Researcher: The surface in question, on a bacterial corrinoid adenosyltransferase, is a patch of helices and a loop that mixes charged and hydrophobic side chains. The binder is a nanobody, and numbering runs sequentially along each chain.

Target: MRLVKVYTKTGDKGTTGLADGSRVSKDDLRLESYGTIDELNSIIGICRQNINTIPAKEQKLLDSWLIAIQNDLFNLGSDLATPLSARWDNMITISEIDVKQLEKIIDYCQNQLPPLHEFVLPGGTLLNSYLHLARTVCRRAERLTVTLSKEKEINLNIIPFINRLSDLLFILSRWVQIIINKNEVTWNKNRGVRELNNISD

Starting nanobody: QVQLQESGGGLVQPGGSLRLSCAASGFTFRITYERWYRQAPGEEREFVAFIILRIDLTNYADSVKGRFTISRDNGKNTLYLQMNSLKPEDTAVYFCVAYDSSQNRSWGQGTQVTVSS

This is the structural model for those sequences.
């Protein structure tokens, strides 16, 4: 594939004279939906730049998983952009087999994790922090995609994929700390700012 | 192949209720999500509701939200649409549609719902 042009002017003429707020809202929602998927993909790229904090064996596993997820997210964006009526026979789409693969990774990592008795806070390492950021953006992408599905006929198999991906990102955030023998930061309701005493006076 | 058969349509007075059923047979393990559509005479098919089986997520068209409830009995492979507070504008042929992970569609033949005094 080769990019011929970085910009186009076709959108400039389609936006003038619009009086229907619902049309503008629909276009914004579609753009927001796959723009959020693109944002998620970028954050996963950042996670991949921070894998050197874990042992070499686990680096190879995690990188292979994250690059596969990045390719799935690219295919997901294409799937969202393609009307169901315009599909062709060999088009790559998100399907149940992709969800099952995410579940296999979740199970592999989860079997190595201790029970969690409290909510966790993001932090401890950059990799953990960015995995949590990816999780929250992934959840926003899910909400936007569900809302879009009311306006457009889309491949609804996308939604279980995004849903499971947020679970995977959470599990990975825990897993990357455990394999370097670091405790996760946990929530404590009694450690808010009102309990601080490090300021005299 | 998945085959779908709707039932439960009929004539009902405004404010009444009906429950539509859509029984699936054949390769039902392939179904990943289902939808209800409706079509009034001379109009295009209109989305009514969907359910995504793996995560049990439901959603509705604004025109039916709060009045209609989609559900599924996975043991019987049967999709339902509970329709309450029916209005004359709900008069249509109602279709169920099943989708697999490759977006192949199987349509039912439809069941008539008529809301009239």
């Amino acid at each position: 594939m080769r990019l011929v042009k970085v910009y186009t002017k076709t959108g400039d003429k389609g936006t003038t004279g619009l009086a229907d707020g619902s049309r503008v809202s629909k276009d914004d929602l579609r753009l927001e939906s796959y723009g959020t998927i693109d944002e998620l993909n970028s954050i996963i790229g950042i996670c991949r730049q921070n894998i050197n904090t874990i042992p070499a064996k686990e680096q190879k596993l995690l990188d292979s998983w994250l690059i596969a997820i990045q390719n799935d997210l690219f295919n997901l964006g294409s799937d969202l952009a393609t009307p169901l009526s315009a599909r062709w026979d060999n088009m790559i789409t998100i399907s149940e087999i992709d969800v099952k693969q995410l579940e296999k990774i979740i199970d592999y990592c989860q079997n190595q994790l201790p029970p969690l008795h409290e909510f966790v806070l993001p932090g401890g390492t950059l990799l953990n922090s960015y995995l949590h950021l990816a999780r929250t953006v992934c959840r926003r992408a899910e909400r936007l995609t569900v809302t879009l599905s009311k306006e457009k006929e889309i491949n609804l198999n996308i939604i279980p994929f995004i849903n499971r991906l947020s679970d995977l990102l959470f599990i990975l955030s825990r897993w990357v700390q455990i394999i370097i023998n670091k405790n996760e930061v946990t929530w404590n309701k009694n450690r808010g700012v009102r309990e601080l005493n490090n300021i005299s006076d | 192949q998945v085959q779908l058969q709707e039932s439960g349509g009929g004539l009902v007075q405004p404010g009444g209720s009906l429950r539509l059923s859509c029984a699936a047979s054949g390769f039902t393990f392939r179904i990943t999500y289902e939808r209800w559509y409706r079509q009034a005479p001379g109009e295009e098919r209109e989305f009514v509701a969907f359910i995504i089986l793996r995560i049990d997520l439901t959603n509705y068209a604004d025109s039916v939200k709060g009045r209609f409830t989609i559900s599924r009995d996975n043991g019987k492979n049967t999709l339902y649409l509970q329709m309450n507070s029916l209005k004359p504008e709900d008069t249509a042929v109602y279709f169920c549609v099943a989708y697999d992970s490759s977006q192949n569609r199987s349509w039912g033949q439809g069941t008539q719902v008529t809301v009239s005094s």

Modeller: All structures and outcomes here are computed predictions, untested by experiment. The starting nanobody has no reliably modelled position on the target. Each mutant is compared with the working design, the best so far.

Researcher: What is the expected binding outcome of T32R, in CDR1?

Modeller: Probably greatly improved binding. The nanobody now takes a defined position, with R32 lying against target E96 in a salt bridge. Arginine offers reach and positive charge that threonine lacks, which plausibly suits this acidic spot. This mutant becomes the working design.

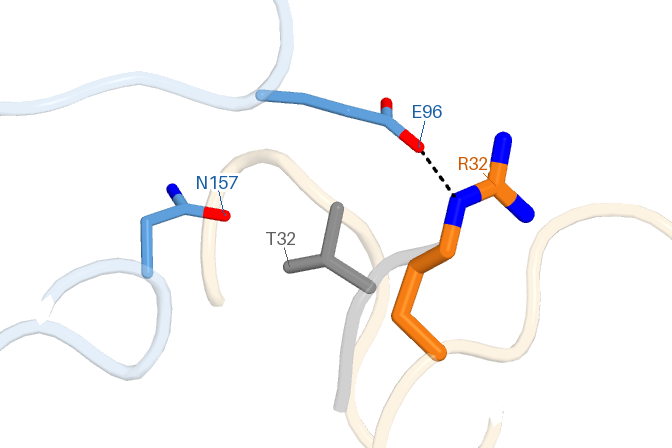
T32R with target E96 and N157; in the close-ups, old side chains are gray, new ones orange and target residues blue. Each close-up shows one of several predicted models, with close polar atoms joined by dashes; the text follows the consensus of the predictions, so the two can differ.

Researcher: Does L57F, in CDR2, weaken binding?

Modeller: Yes, severely, by prediction. L57 only grazes target E142, V146 and I159, and with phenylalanine the complex can no longer be modelled reliably. A rigid ring may be too bulky here. Leucine stays.

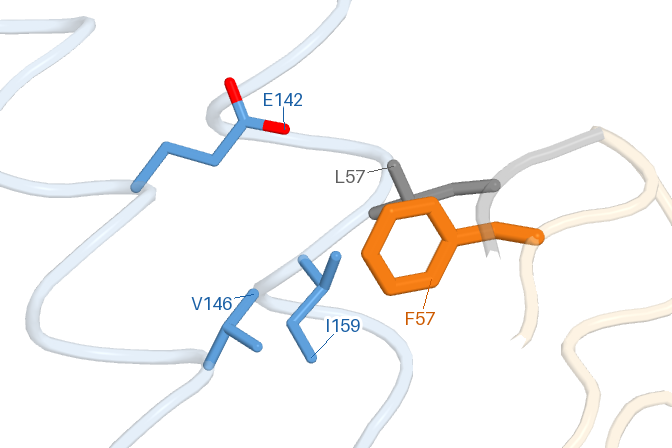
L57F with target E142, V146 and I159.

Researcher: Predict the consequence of R54S, also in CDR2, for target engagement.

Modeller: Probably weaker engagement. R54 forms salt bridges with target E96 and E103, rests against K100 and makes a backbone hydrogen bond to R164. Serine, short and neutral, merely brushes P160 and R164. Binder Q103 also loses its hydrogen bond to the target's L156 backbone. Arginine stays.

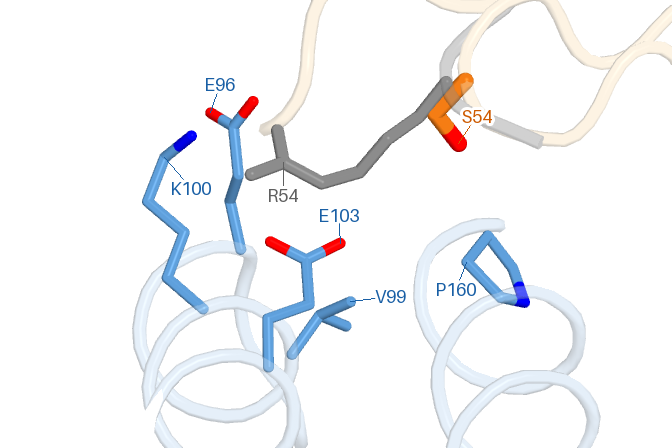
R54S with target E96, K100, E103 and P160.

Researcher: What happens to binding when the nanobody carries Y99R, in CDR3?

Modeller: Binding probably deteriorates sharply. Y99 lies against target L156, whereas the mutant has no dependable placement. The leucine likely favors an aromatic face over a flexible, charged neighbor. Tyrosine is retained.

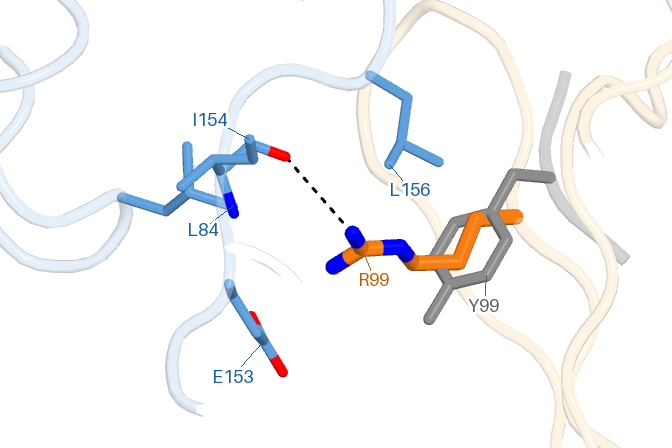
Y99R with target E153, I154 and L156.

Researcher: Do L57M and N59E in CDR2, with S101K in CDR3, improve complementarity?

Modeller: Yes, predicted binding improves. M57 settles against target V146 and I159, which leucine only skimmed. E59 keeps asparagine's packing against V146 and K150 but turns the hydrogen bond with K150 into a salt bridge. S101 rested against E96, while K101 only brushes E96 and N157. Elsewhere, binder I55 gains contact with I159, and R54 loses its E96 bridge. Flexible hydrophobic packing and charge pairing could both help, but no replacement is isolated. All three carry forward.

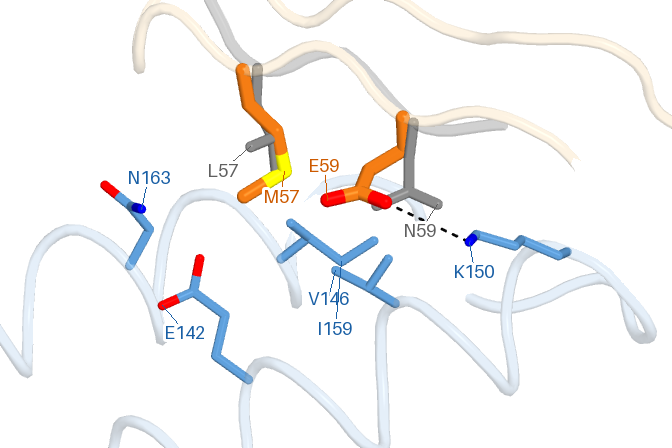
N59E and L57M with target V146, K150 and I159.

Researcher: Does Y33M, in CDR1, make this a weaker binder?

Modeller: No, a stronger one is predicted. Y33 touched target L156 and hydrogen-bonded to N157, while M33 has no lasting contact. However, binder R32 leaves E96, lies against L156, and hydrogen-bonds to that residue's backbone and to N157. Removing the ring may let arginine reach the loop. This is the new working design.

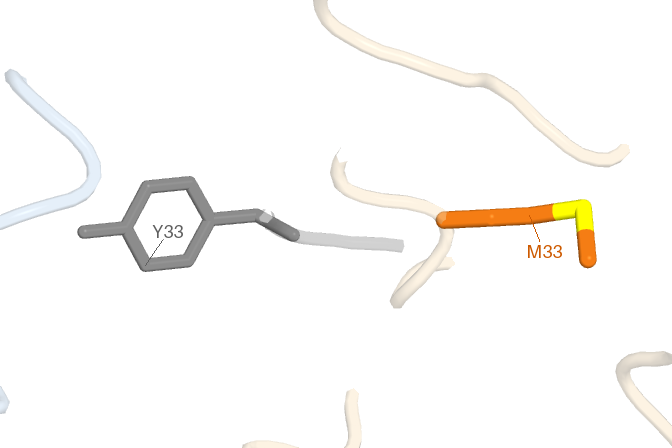
Y33M, with the old binder laid onto the new pose and no target residue close enough to draw.

Researcher: What outcome is expected for N104K, in CDR3?

Modeller: Probably unchanged binding. Neither side chain makes lasting contact with the target, so the added charge apparently finds no partner. N104 stays.

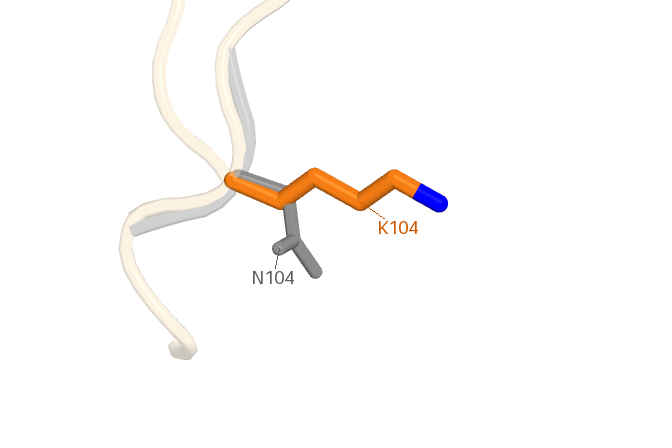
N104K, with no target residue close enough to draw.

Researcher: Does E34M, in CDR1, weaken binding?

Modeller: No, predicted binding looks about the same. Neither residue steadily touches the target. Binder R32 trades its loop hydrogen bonds for an E96 salt bridge, Y99 shifts from target L156 to E153, and Q103 gains a hydrogen bond to the I154 backbone. These exchanges may roughly cancel. The replacement is not kept.

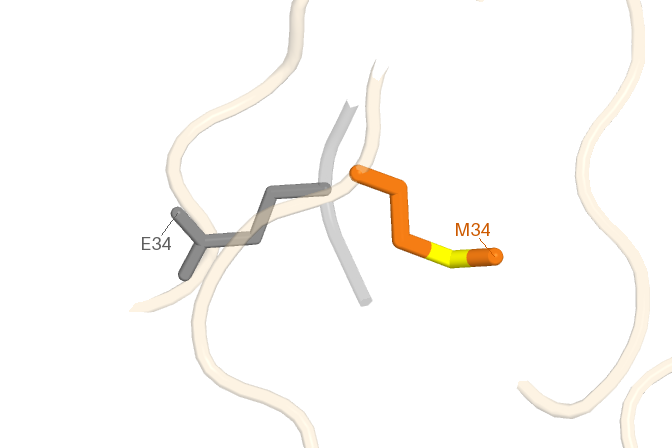
E34M, with no target residue near enough to show.

Researcher: Predict the consequence of Y99G for engagement.

Modeller: Probably far weaker engagement. Glycine removes the ring that covers target L156, and the model finds no trustworthy arrangement. Since arginine also fares badly, the missing aromatic surface is a likelier common cause than charge. Y99 remains.

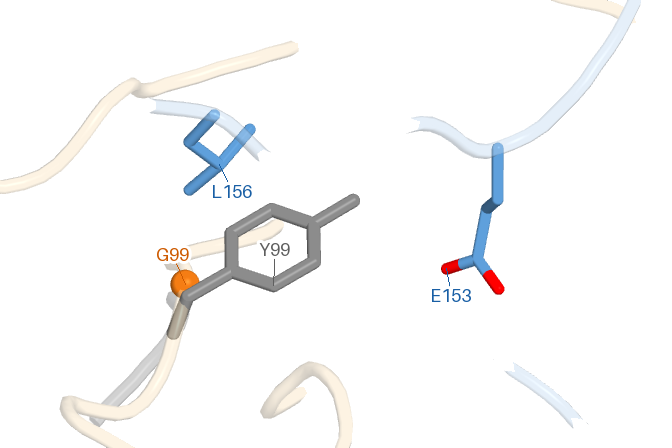
Y99G laid onto the earlier design's pose, with target E153 and L156.

Researcher: What happens when the nanobody carries R54E?

Modeller: Binding probably deteriorates. In the working design, R54 again bridges target E96 and E103, besides touching V99 and making its backbone hydrogen bond to R164. Glutamate instead brings negative charge close to E103, which should repel it. Binder I52 also loses contact with P160, and I55 with I159. R54 stays.

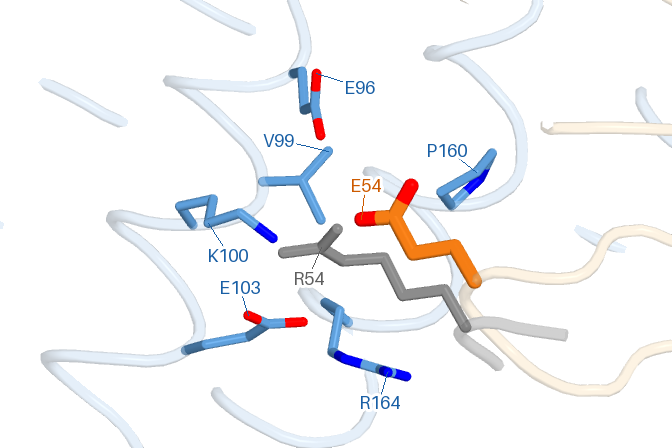
R54E with target E96, V99, E103 and R164.

Researcher: Does R54S improve complementarity in the present working design?

Modeller: No, predicted binding worsens. Serine keeps the backbone hydrogen bond to target R164 but loses the salt bridges and V99 packing. Even without repulsion, then, losing arginine's reach and charge appears costly. The mutant is set aside.

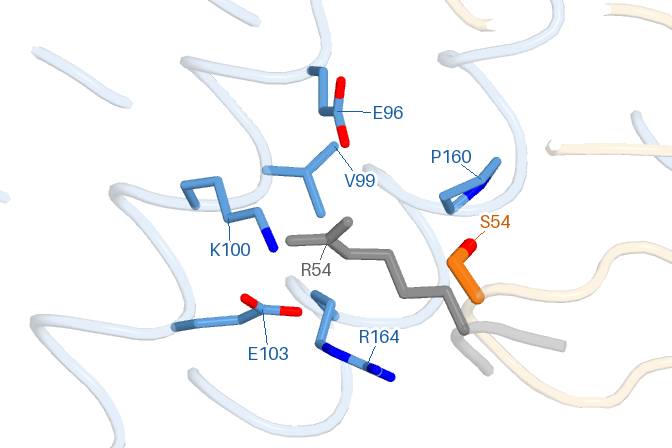
R54S with target E96, V99, E103 and R164.

Researcher: Does R35F, in CDR1, make this a weaker binder?

Modeller: Yes, much weaker in the prediction. R35 hydrogen-bonds to the backbone of target S149; phenylalanine cannot, and makes no steady contact. Binder R32 also abandons L156 and N157 for E96, while M33 meets L156 and K101 meets E96. R35 may help hold the nanobody in register, and it is retained.

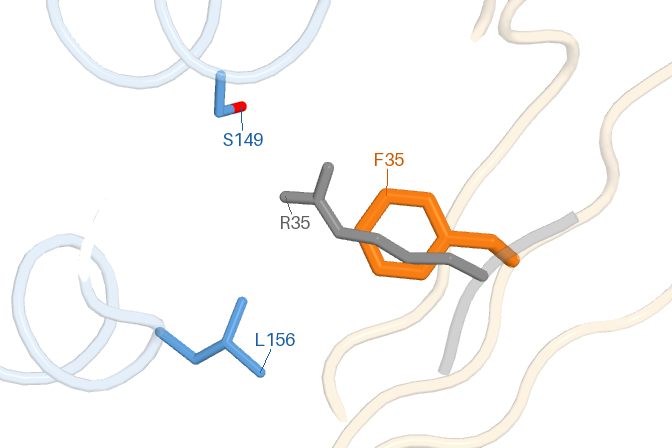
R35F with target S149 and L156.

Researcher: What is expected from R30E in CDR1, I55L in CDR2 and Y99N together?

Modeller: Probably greatly diminished binding. Beforehand, R30 grazes target E96, I55 nestles against I159, P160 and N163, and Y99 covers L156. The mutant cannot be placed reliably. Losing tyrosine fits the earlier results, but the replacements' effects cannot be separated here. None is kept.

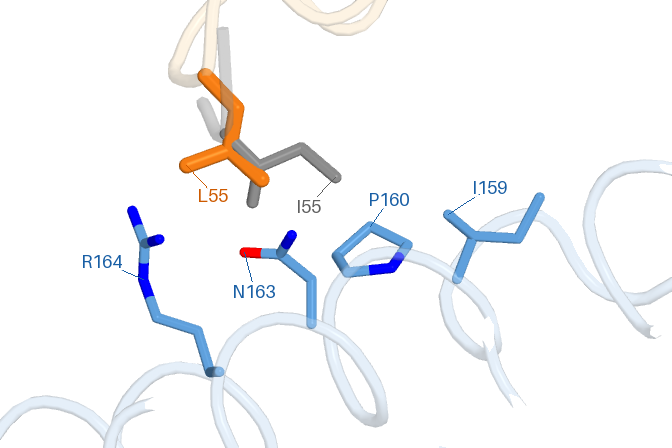
I55L laid onto the earlier design's pose, with target I159, P160 and N163.

Researcher: Does I55L alone weaken binding?

Modeller: Yes, it is predicted to. Leucine touches the same target residues, I159, P160 and N163, so its own contacts do not explain the drop. However, binder M57 loses V146, and R54 comes close to the like-charged target R164. The different branching may displace neighbors in CDR2. Isoleucine stays.

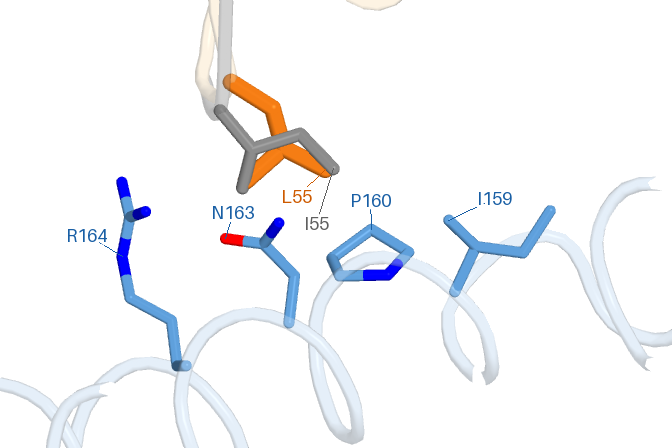
I55L with target I159, P160, N163 and R164.

Researcher: Predict the consequence of R32Q, R54S and M57L together.

Modeller: Probably much weaker engagement. Q32 loses arginine's loop hydrogen bonds and only skims target E96, L156 and N157. S54 gives up the salt bridges, and L57 has just a light touch on V146 and I159. Binder M33 gains contact with L156. The predicted drop exceeds that for R54S alone, suggesting a further cost from one or both other replacements. The working design stands.

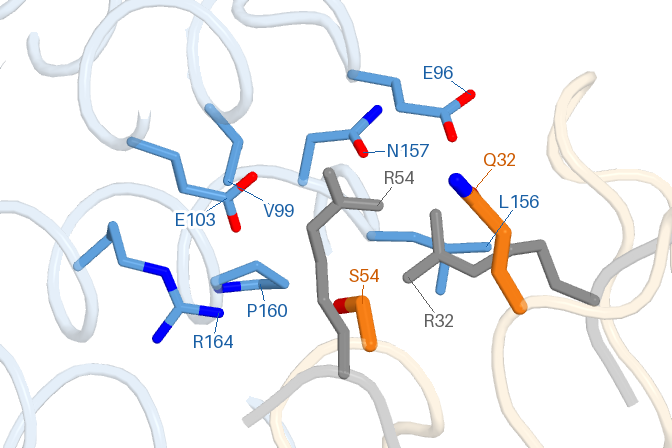
R54S and R32Q with target E96, E103, L156 and N157.

Researcher: What happens with R32A, R54S and E59N?

Modeller: Binding probably deteriorates greatly. A32 has no steady hold on the target loop, and S54 only brushes P160 and R164. N59 exchanges the K150 salt bridge for a hydrogen bond and loses V146, while binder Y99 leaves L156. These losses plausibly add up, though their shares are unknown. None carries forward.

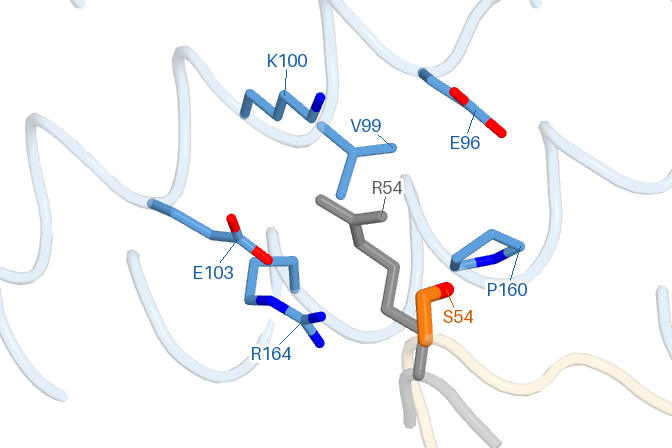
R54S with target E96, E103, P160 and R164.

Researcher: Which design is best overall?

Modeller: The one carrying T32R, Y33M, L57M, N59E and S101K. It is predicted to bind far better than the start, with a confidently modelled interface.

Final nanobody: QVQLQESGGGLVQPGGSLRLSCAASGFTFRIRMERWYRQAPGEEREFVAFIILRIDMTEYADSVKGRFTISRDNGKNTLYLQMNSLKPEDTAVYFCVAYDKSQNRSWGQGTQVTVSS

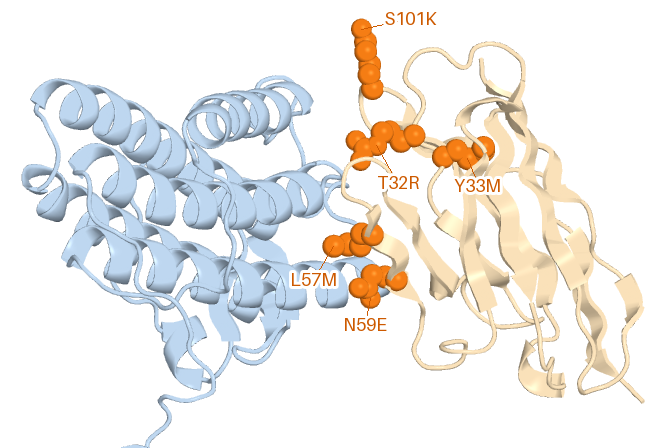
The whole final complex, with the target pale blue, the binder pale orange and side chains that differ from the start as orange spheres.

Researcher: What does this target want from a binder?

Modeller: The predictions favor long, charged side chains meeting polar partners: binder R54 at target E96 and E103, R35 at the S149 backbone, and R32 at L156 and N157, with methionine preferred to tyrosine at neighboring position 33. They favor binder Y99 against target L156, and the beta-branched I55 against I159 and P160. A flexible M57 over V146 and I159, and an acidic E59 at K150, fit well, though neither is assessed alone.

Untested but also in the modelled interface are binder F47 and Y60 at target K150, I52 at I159 and P160, Q103 at N155 and L156, and R105 at E153. Binder positions 34 and 104 tolerate the replacements tried. The predictions argue against phenylalanine at 35 or 57, a short or acidic residue at 54, leucine at 55, and giving up the tyrosine at 99.